Scientist: A tyrosine sits on a helix of our target, surrounded by acidic residues and small nonpolar ones. The protein is a nucleotidyltransferase domain-containing protein from Micrococcaceae, and the binder is a nanobody, numbered sequentially along its chain.

Target: MIQAAKGTDLFIEFLSQRIGLWPLSPLQVTLFGSAARGDMGNRSDIDLLFIIPDGASDDLYERIADLAVEAYGLTGNDVRPMTYEAAEVHVAPIFDSITSEGIHVYGDEGWLRRRLAGKTAA

Starting nanobody: QVQLQESGGGLVQAGGSLRLSCAASGNTRRIFSMGWYRQAPGKEREFVAAIILYRMTKYADSVKGRFTISRDNAKNTVYLQMNSLKPEDTAVYYCASMDTEYWGQGTQVTVSS

This is the structural model for those sequences.
Amino acid sequence: MIQAAKGTDLFIEFLSQRIGLWPLSPLQVTLFGSAARGDMGNRSDIDLLFIIPDGASDDLYERIADLAVEAYGLTGNDVRPMTYEAAEVHVAPIFDSITSEGIHVYGDEGWLRRRLAGKTAA
Amino acid sequence: QVQLQESGGGLVQAGGSLRLSCAASGNTRRIFSMGWYRQAPGKEREFVAAIILYRMTKYADSVKGRFTISRDNAKNTVYLQMNSLKPEDTAVYYCASMDTEYWGQGTQVTVSS
């Protein structure tokens, strides 16, 4: 039986490896909410932030949905993707929570922090 | 901002059918999951059906086999086909964006015996 901390690491690796195969990459993917705080009980949701390029095609949204379905099948927990195109990212309370508690999954780990603090150039 | 508009409610005889529609407008590509809830007078709002992550369907036990949820992604519209209606299906039916908790205004369904 895999320890809870080990199981989370394996799940993060699974997500990262799947995303790494996509023809178009998100800028940053972060696990947040109760799953990131270690509260992954049977009824806990898995919240995933996807920061994606501006003008992302429907294909990227479909791949996000497919990944979430696969993750649900593996974990038994509802998976809730939350997406922002880069230009939509602005200071908001949800991002304070994500930057303080979130677990990095894929992409540029500092993208969100830099955007909120002083702007990432286009 | 997402706006949801239900339509298709009405009065129908027991054993009959209705098809509800929920048109979503606004920034709808991030809405991965949509569903239907209903509320009868004096009761709590209850789950009816959902389409999750564009494609997985879930149903309340009381409607399984009689109701079918579907989604037309090109039109950003979700449908609830309700067959074999019973008087206990009488309620206001609400469409919801399950990702963002936006709600429609509701449409009345009345099933007479």
């Amino acid at each position: 039986m895999i320890q809870a901390a080990k199981g989370t690491d394996l799940f993060i690796e699974f997500l990262s490896q799947r995303i790494g195969l996509w023809p178009l990459s998100p800028l940053q993917v972060t696990l947040f909410g109760s799953a990131a705080r270690g509260d992954m009980g049977n009824r806990s949701d898995i919240d995933l932030l996807f920061i994606i390029p501006d003008g992302a095609s429907d294909d990227l949204y479909e791949r996000i949905a497919d990944l979430a379905v696969e993750a649900y099948g593996l974990t038994g927990n509802d998976v809730r993707p939350m997406t922002y195109e880069a230009a939509e990212v602005h200071v908001a309370p949800i991002f304070d929570s994500i930057t303080s508690e979130g677990i990095h999954v894929y992409g540029d780990e500092g993208w969100l922090r830099r955007r909120l603090a002083g702007k990432t150039a286009a | 901002q997402v706006q949801l508009q239900e339509s298709g409610g009405g009065l129908v005889q027991a054993g009959g059918s209705l098809r509800l529609s929920c048109a979503a407008s606004g920034n709808t590509r991030r809405i991965f999951s949509m569903g239907w809830y209903r509320q009868a007078p004096g009761k709590e709002r209850e789950f009816v059906a959902a389409i999750i992550l564009y494609r997985m369907t879930k149903y309340a036990d009381s409607v399984k086999g009689r109701f079918t949820i579907s989604r037309d992604n090109a039109k950003n519209t979700v449908y609830l086909q309700m067959n074999s209606l019973k008087p206990e299906d009488t309620a206001v039916y609400y469409c919801a964006s399950m990702d963002t908790e936006y709600w429609g205004q509701g449409t009345q369904v009345t099933v007479s015996s």

How do they meet?

Colleague: Every structure and binding outcome here is computed, not measured. That tyrosine is the target's Y61, touched by R29 and F32 of the binder's CDR1. CDR2 lies along the same helix, from the target's E62 to Y72. We compare each mutant with the parent, the best design so far.

Scientist: Imagine a binder that differs only by R55L. How does its affinity compare?

Colleague: Predicted affinity is far lower. R55, in CDR2, forms salt bridges with the target's E62 and D66, and the mutant cannot be placed reliably. Leucine probably leaves those carboxylates without a positive partner.

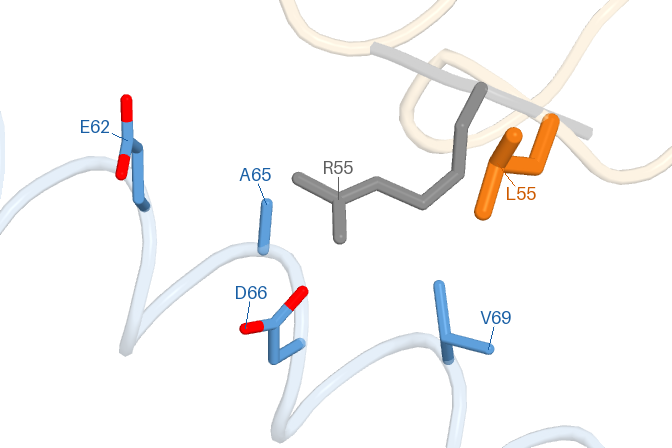
R55L by target E62, A65, D66 and V69, with the old side chain gray, the new one orange and target residues blue. These views use one predicted model apiece and draw its polar contacts as dashes; only those that persist from model to model count as bonds in the text.

Scientist: What does T28I do to the complex?

Colleague: It is predicted to strengthen it, so this becomes the parent. Neither side chain at this CDR1 position holds a lasting target contact. The binder's Y54 gains contact with target Y61 while F32 loses it, and hydrogen bonds from the binder's N27 and R29 to target E88 and the A56 backbone disappear. Isoleucine may reshape the loop, but the contacts don't explain the gain.

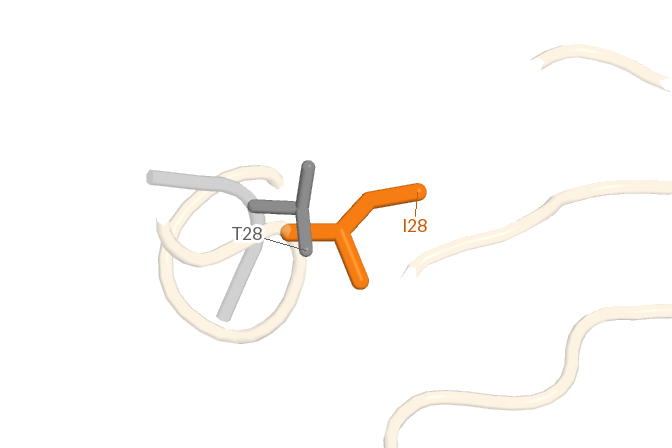
T28I, with no target residue close enough to draw.

Scientist: How do R55G and M56L together affect the favourability of binding?

Colleague: It goes down sharply in the prediction. The parent's R55 pairs with target E62 and D66, and its M56 rests against target Y72; the mutant has no dependable placement. Losing the charge again is a plausible cause, but I can't separate the mutations.

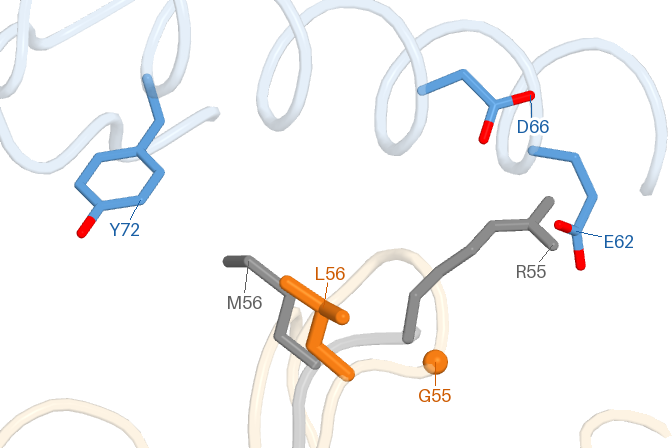
R55G and M56L laid onto the parent's pose, by target E62, D66 and Y72.

Scientist: What is the impact of M56I with M98E?

Colleague: Predicted binding strength increases, and both are carried forward. I56 leans on the target's Y72 as methionine did. Position 98, in CDR3, makes no consistent contact before or after. The binder's R30 gains a hydrogen bond to the backbone of target T83, though this mutant alone can't say which mutation matters.

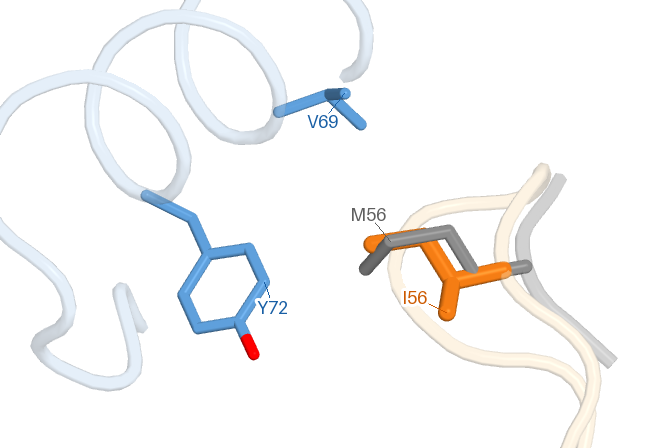
M56I by target V69 and Y72.

Scientist: Is binding lost with Y54F?

Colleague: Yes, predicted binding declines. The binder's Y54, in CDR2, lies against target Y61, E62 and A65, and phenylalanine keeps those neighbours. The missing hydroxyl may suit this partly polar surface, but no lost contact accounts for the drop.

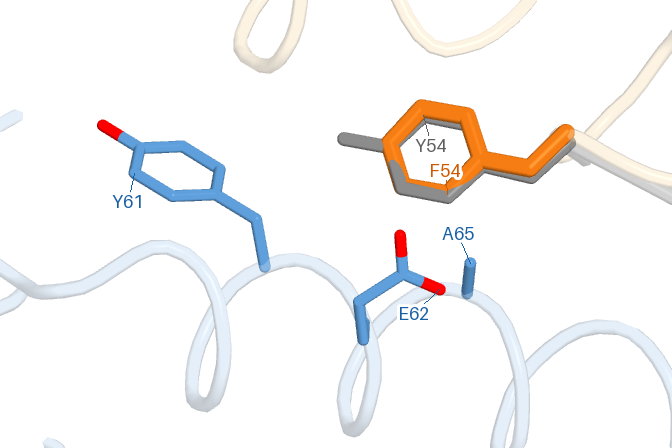
Y54F by target Y61, E62 and A65.

Scientist: How would you rate I56G?

Colleague: Most likely very harmful, by the prediction. The side chain that meets target Y72 is gone, and no convincing complex emerges. Glycine offers that ring no nonpolar surface and may also loosen CDR2.

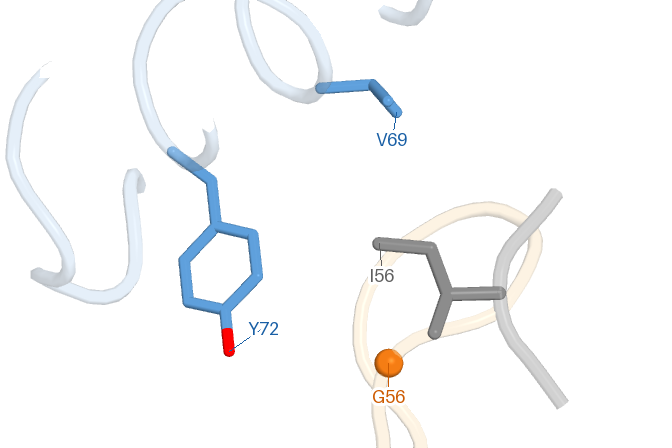
I56G by target V69 and Y72.

Scientist: Suppose we make the reversions I28T and I56M. How does affinity compare?

Colleague: It is predicted to be lower. T28 stays off the target, while M56 touches target V69 as well as Y72. The binder's R29 and N73 gain hydrogen bonds to the target's A56 backbone and E62, but R30 loses its bond to T83. New contacts evidently don't guarantee a better prediction.

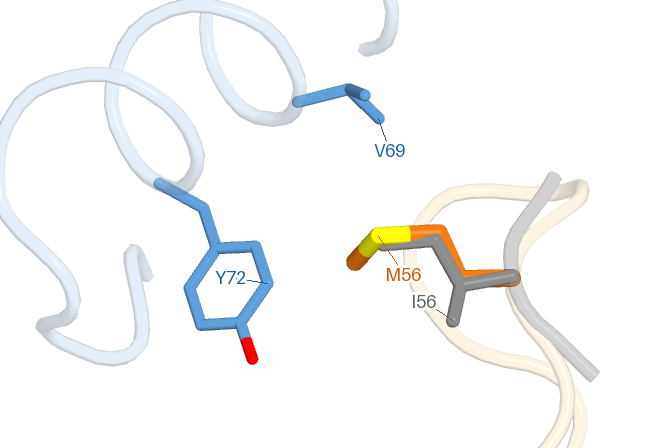
I56M by target V69 and Y72.

Scientist: What does Y54V do to the strength of the complex?

Colleague: It weakens it greatly in the model, leaving the binder's position uncertain. Short, branched valine probably cannot span target Y61, E62 and A65 as the ring does.

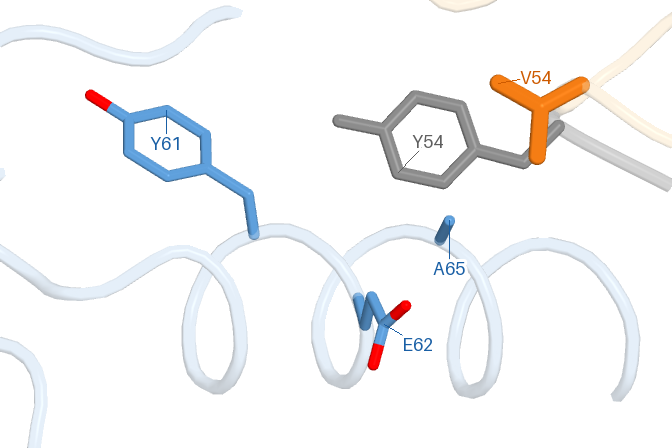
Y54V by target Y61, E62 and A65.

Scientist: How does L53F affect favourability?

Colleague: Predicted favourability goes down. L53, in CDR2, nestles among the target's A68, V69 and P81. Phenylalanine keeps those and reaches V79, but the binder's R30 loses its bond to target T83, and R55 loses a contact it has in the parent with V69. The bigger ring may nudge the binder out of position.

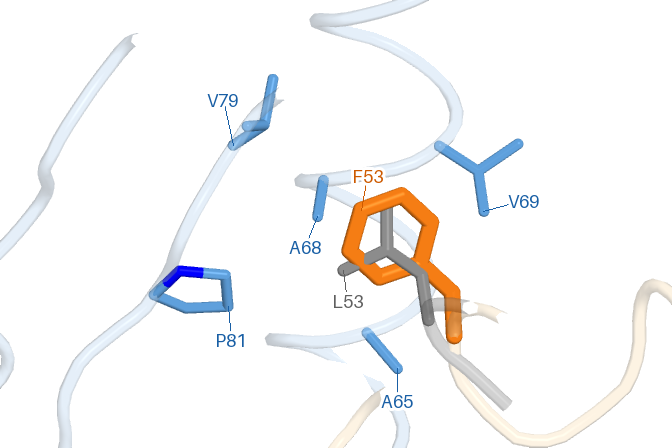
L53F by target A65, A68, V69, V79 and P81.

Scientist: What impact does Y54L have on binding strength?

Colleague: A large predicted decrease. Leucine touches only target A65, giving up Y61 and E62, and the binder's R30 again loses its bond to T83. Being hydrophobic seems insufficient here.

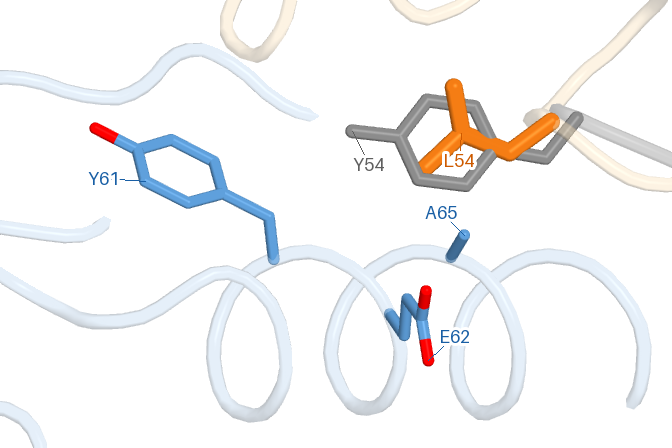
Y54L by target Y61, E62 and A65.

Scientist: Does Y54G cost us binding?

Colleague: Yes, the prediction falls, though less than with valine or leucine. Glycine keeps none of tyrosine's contacts. The binder's R29 stops leaning on target D58 and bonds to the A56 backbone, R30 loses its T83 bond, and the binder's K58 gains a salt bridge with target D78. That rearrangement might compensate partly, but side-chain size alone cannot explain these results.

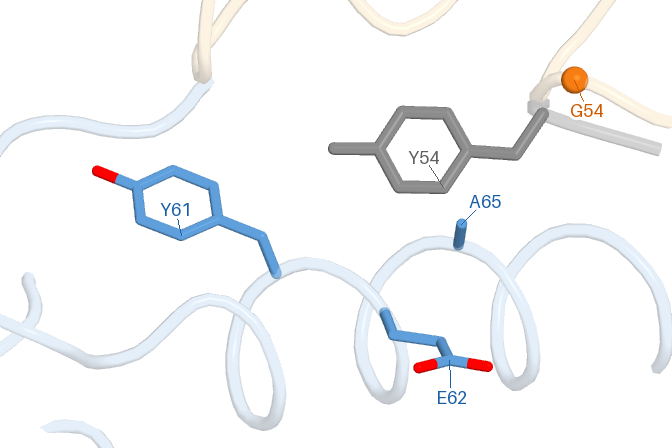
Y54G by target Y61, E62 and A65.

Scientist: How do you rate L53W?

Colleague: Very harmful, the prediction suggests. Leucine's fit against target A68, V69 and P81 gives way to no trustworthy arrangement. Since tryptophan fares worse than phenylalanine, I infer that space here is limited.

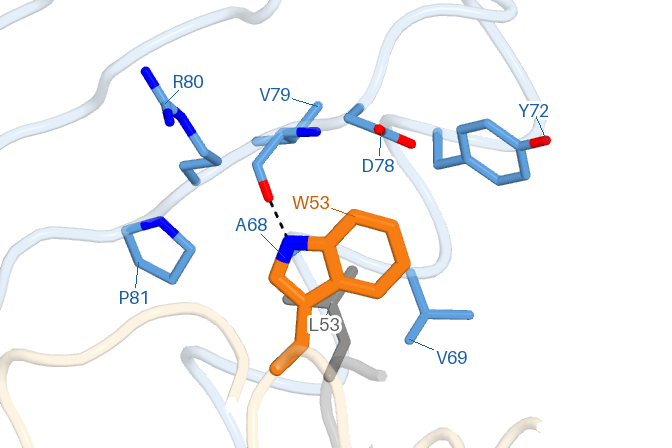
L53W by target A68, V69, Y72, D78, V79, R80 and P81.

Scientist: Picture the parent with only Y54D. Where does its affinity stand?

Colleague: Far lower, as computed, and the binder finds no clear seat. Aspartate removes the ring from target Y61 and A65 and would bring negative charge near E62, which probably repels it.

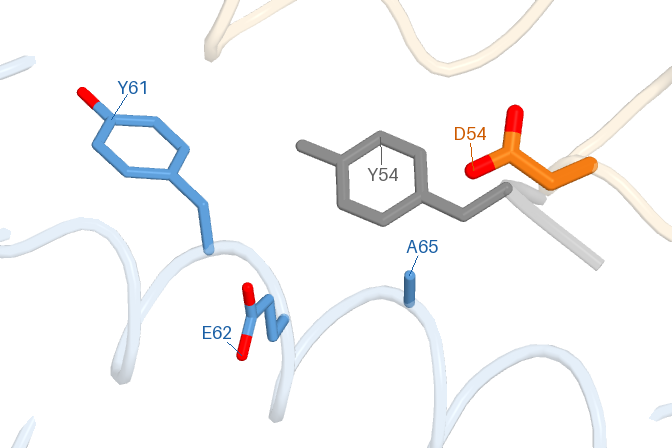
Y54D by target Y61, E62 and A65.

Scientist: What does I56M alone do to the complex?

Colleague: Nothing notable is predicted, so the parent keeps isoleucine. Either side chain rests on target Y72. This suggests that M98E drove the earlier joint gain, and that I28T caused the loss in the double reversion. Both would act without steady target contact, by a route the contacts don't reveal.

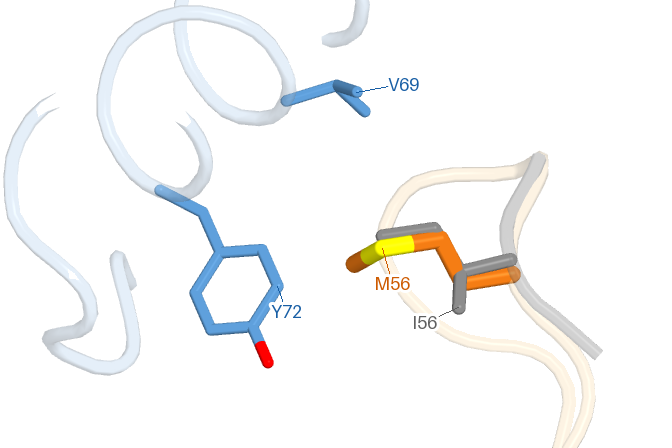
I56M by target V69 and Y72.

Scientist: How is favourability affected by Y54N?

Colleague: It drops steeply in the prediction. Asparagine holds none of tyrosine's contacts, and the binder's R29 trades packing against target D58 for a hydrogen bond to the A56 backbone. Asparagine is neutral, so repulsion need not be the whole story for aspartate.

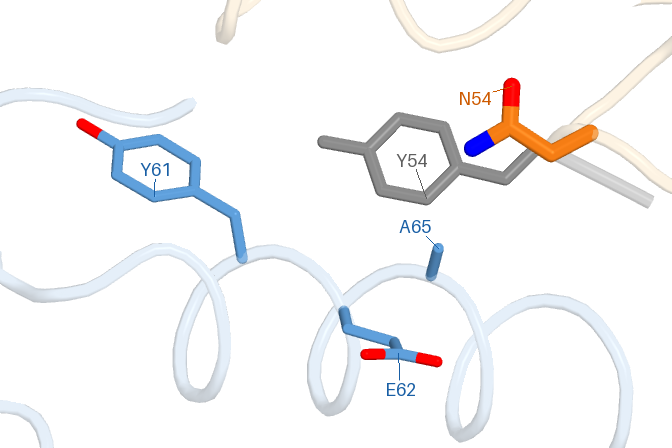
Y54N by target Y61, E62 and A65.

Scientist: What is the impact of Y54R?

Colleague: Predicted binding strength decreases. Arginine forms salt bridges with target D58 and E62 and still touches A65, but leaves Y61. The binder's R29 and N73 add hydrogen bonds to the target's A56 backbone and E62. Exposed charge pairs compete with water, and these apparently cannot replace tyrosine's fit.

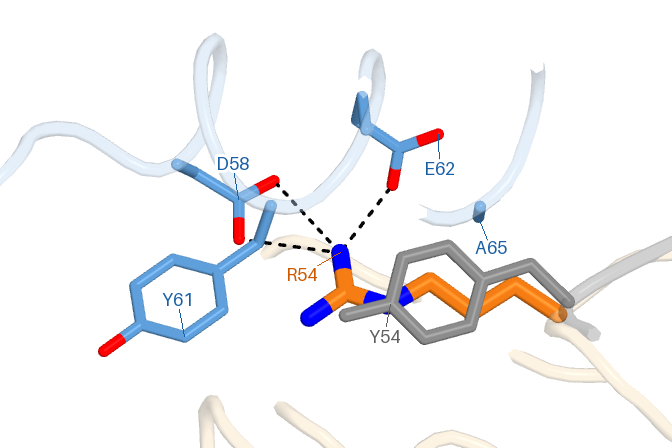
Y54R by target D58, Y61, E62 and A65.

Scientist: Is binding lost with F32Q?

Colleague: Yes, it is expected to decline severely. In the parent, this CDR1 phenylalanine sits among target Y61, I64, A65, P81 and T83, bridging helix and strand. With glutamine, no credible complex appears. A flexible polar amide is probably a poor filling for that largely nonpolar patch.

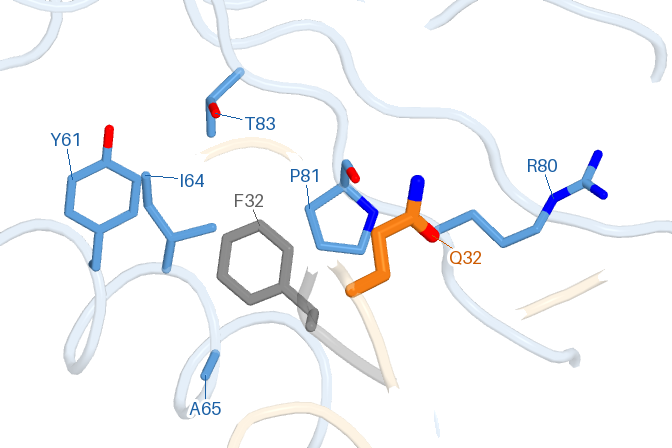
F32Q laid onto the parent's pose, by target Y61, I64, A65, R80, P81 and T83.

Scientist: Which design comes out best overall?

Colleague: The one carrying T28I, M56I and M98E. Its predicted binding is far better than the start's, with moderate confidence in the interface.

Best design: QVQLQESGGGLVQAGGSLRLSCAASGNIRRIFSMGWYRQAPGKEREFVAAIILYRITKYADSVKGRFTISRDNAKNTVYLQMNSLKPEDTAVYYCASEDTEYWGQGTQVTVSS

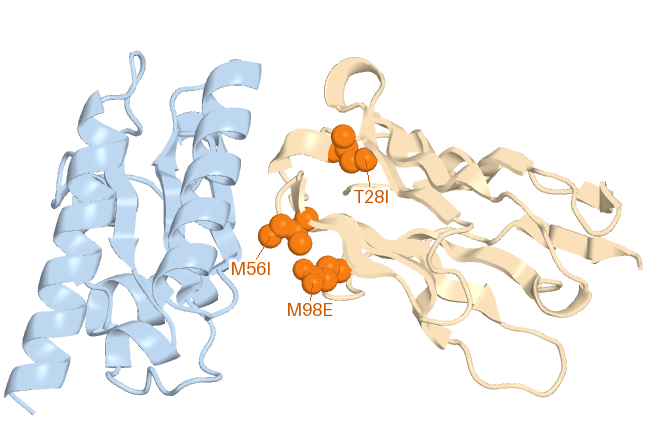
The final complex, with target pale blue, binder pale orange and side chains differing from the start as orange spheres.

Scientist: So what does this target want from a binder?

Colleague: The predictions favor a fitted nonpolar centre with positive charges around it. In the binder, that means phenylalanine at 32 between the target's helix and strand, leucine at 53 against A68, V69 and P81, tyrosine at 54 across Y61, E62 and A65, and isoleucine or methionine at 56 against Y72.

At the rim, they favor binder R55 facing target E62 and D66. The binder's R29 and R30 pair with target D58 and E88, though neither arginine is tested by mutation. Binder I28 and, probably, E98 help indirectly.

They argue against glutamine at 32, aromatic bulk at 53, losing the charge at 55, glycine at 56, and every replacement tried for Y54, even one that adds salt bridges.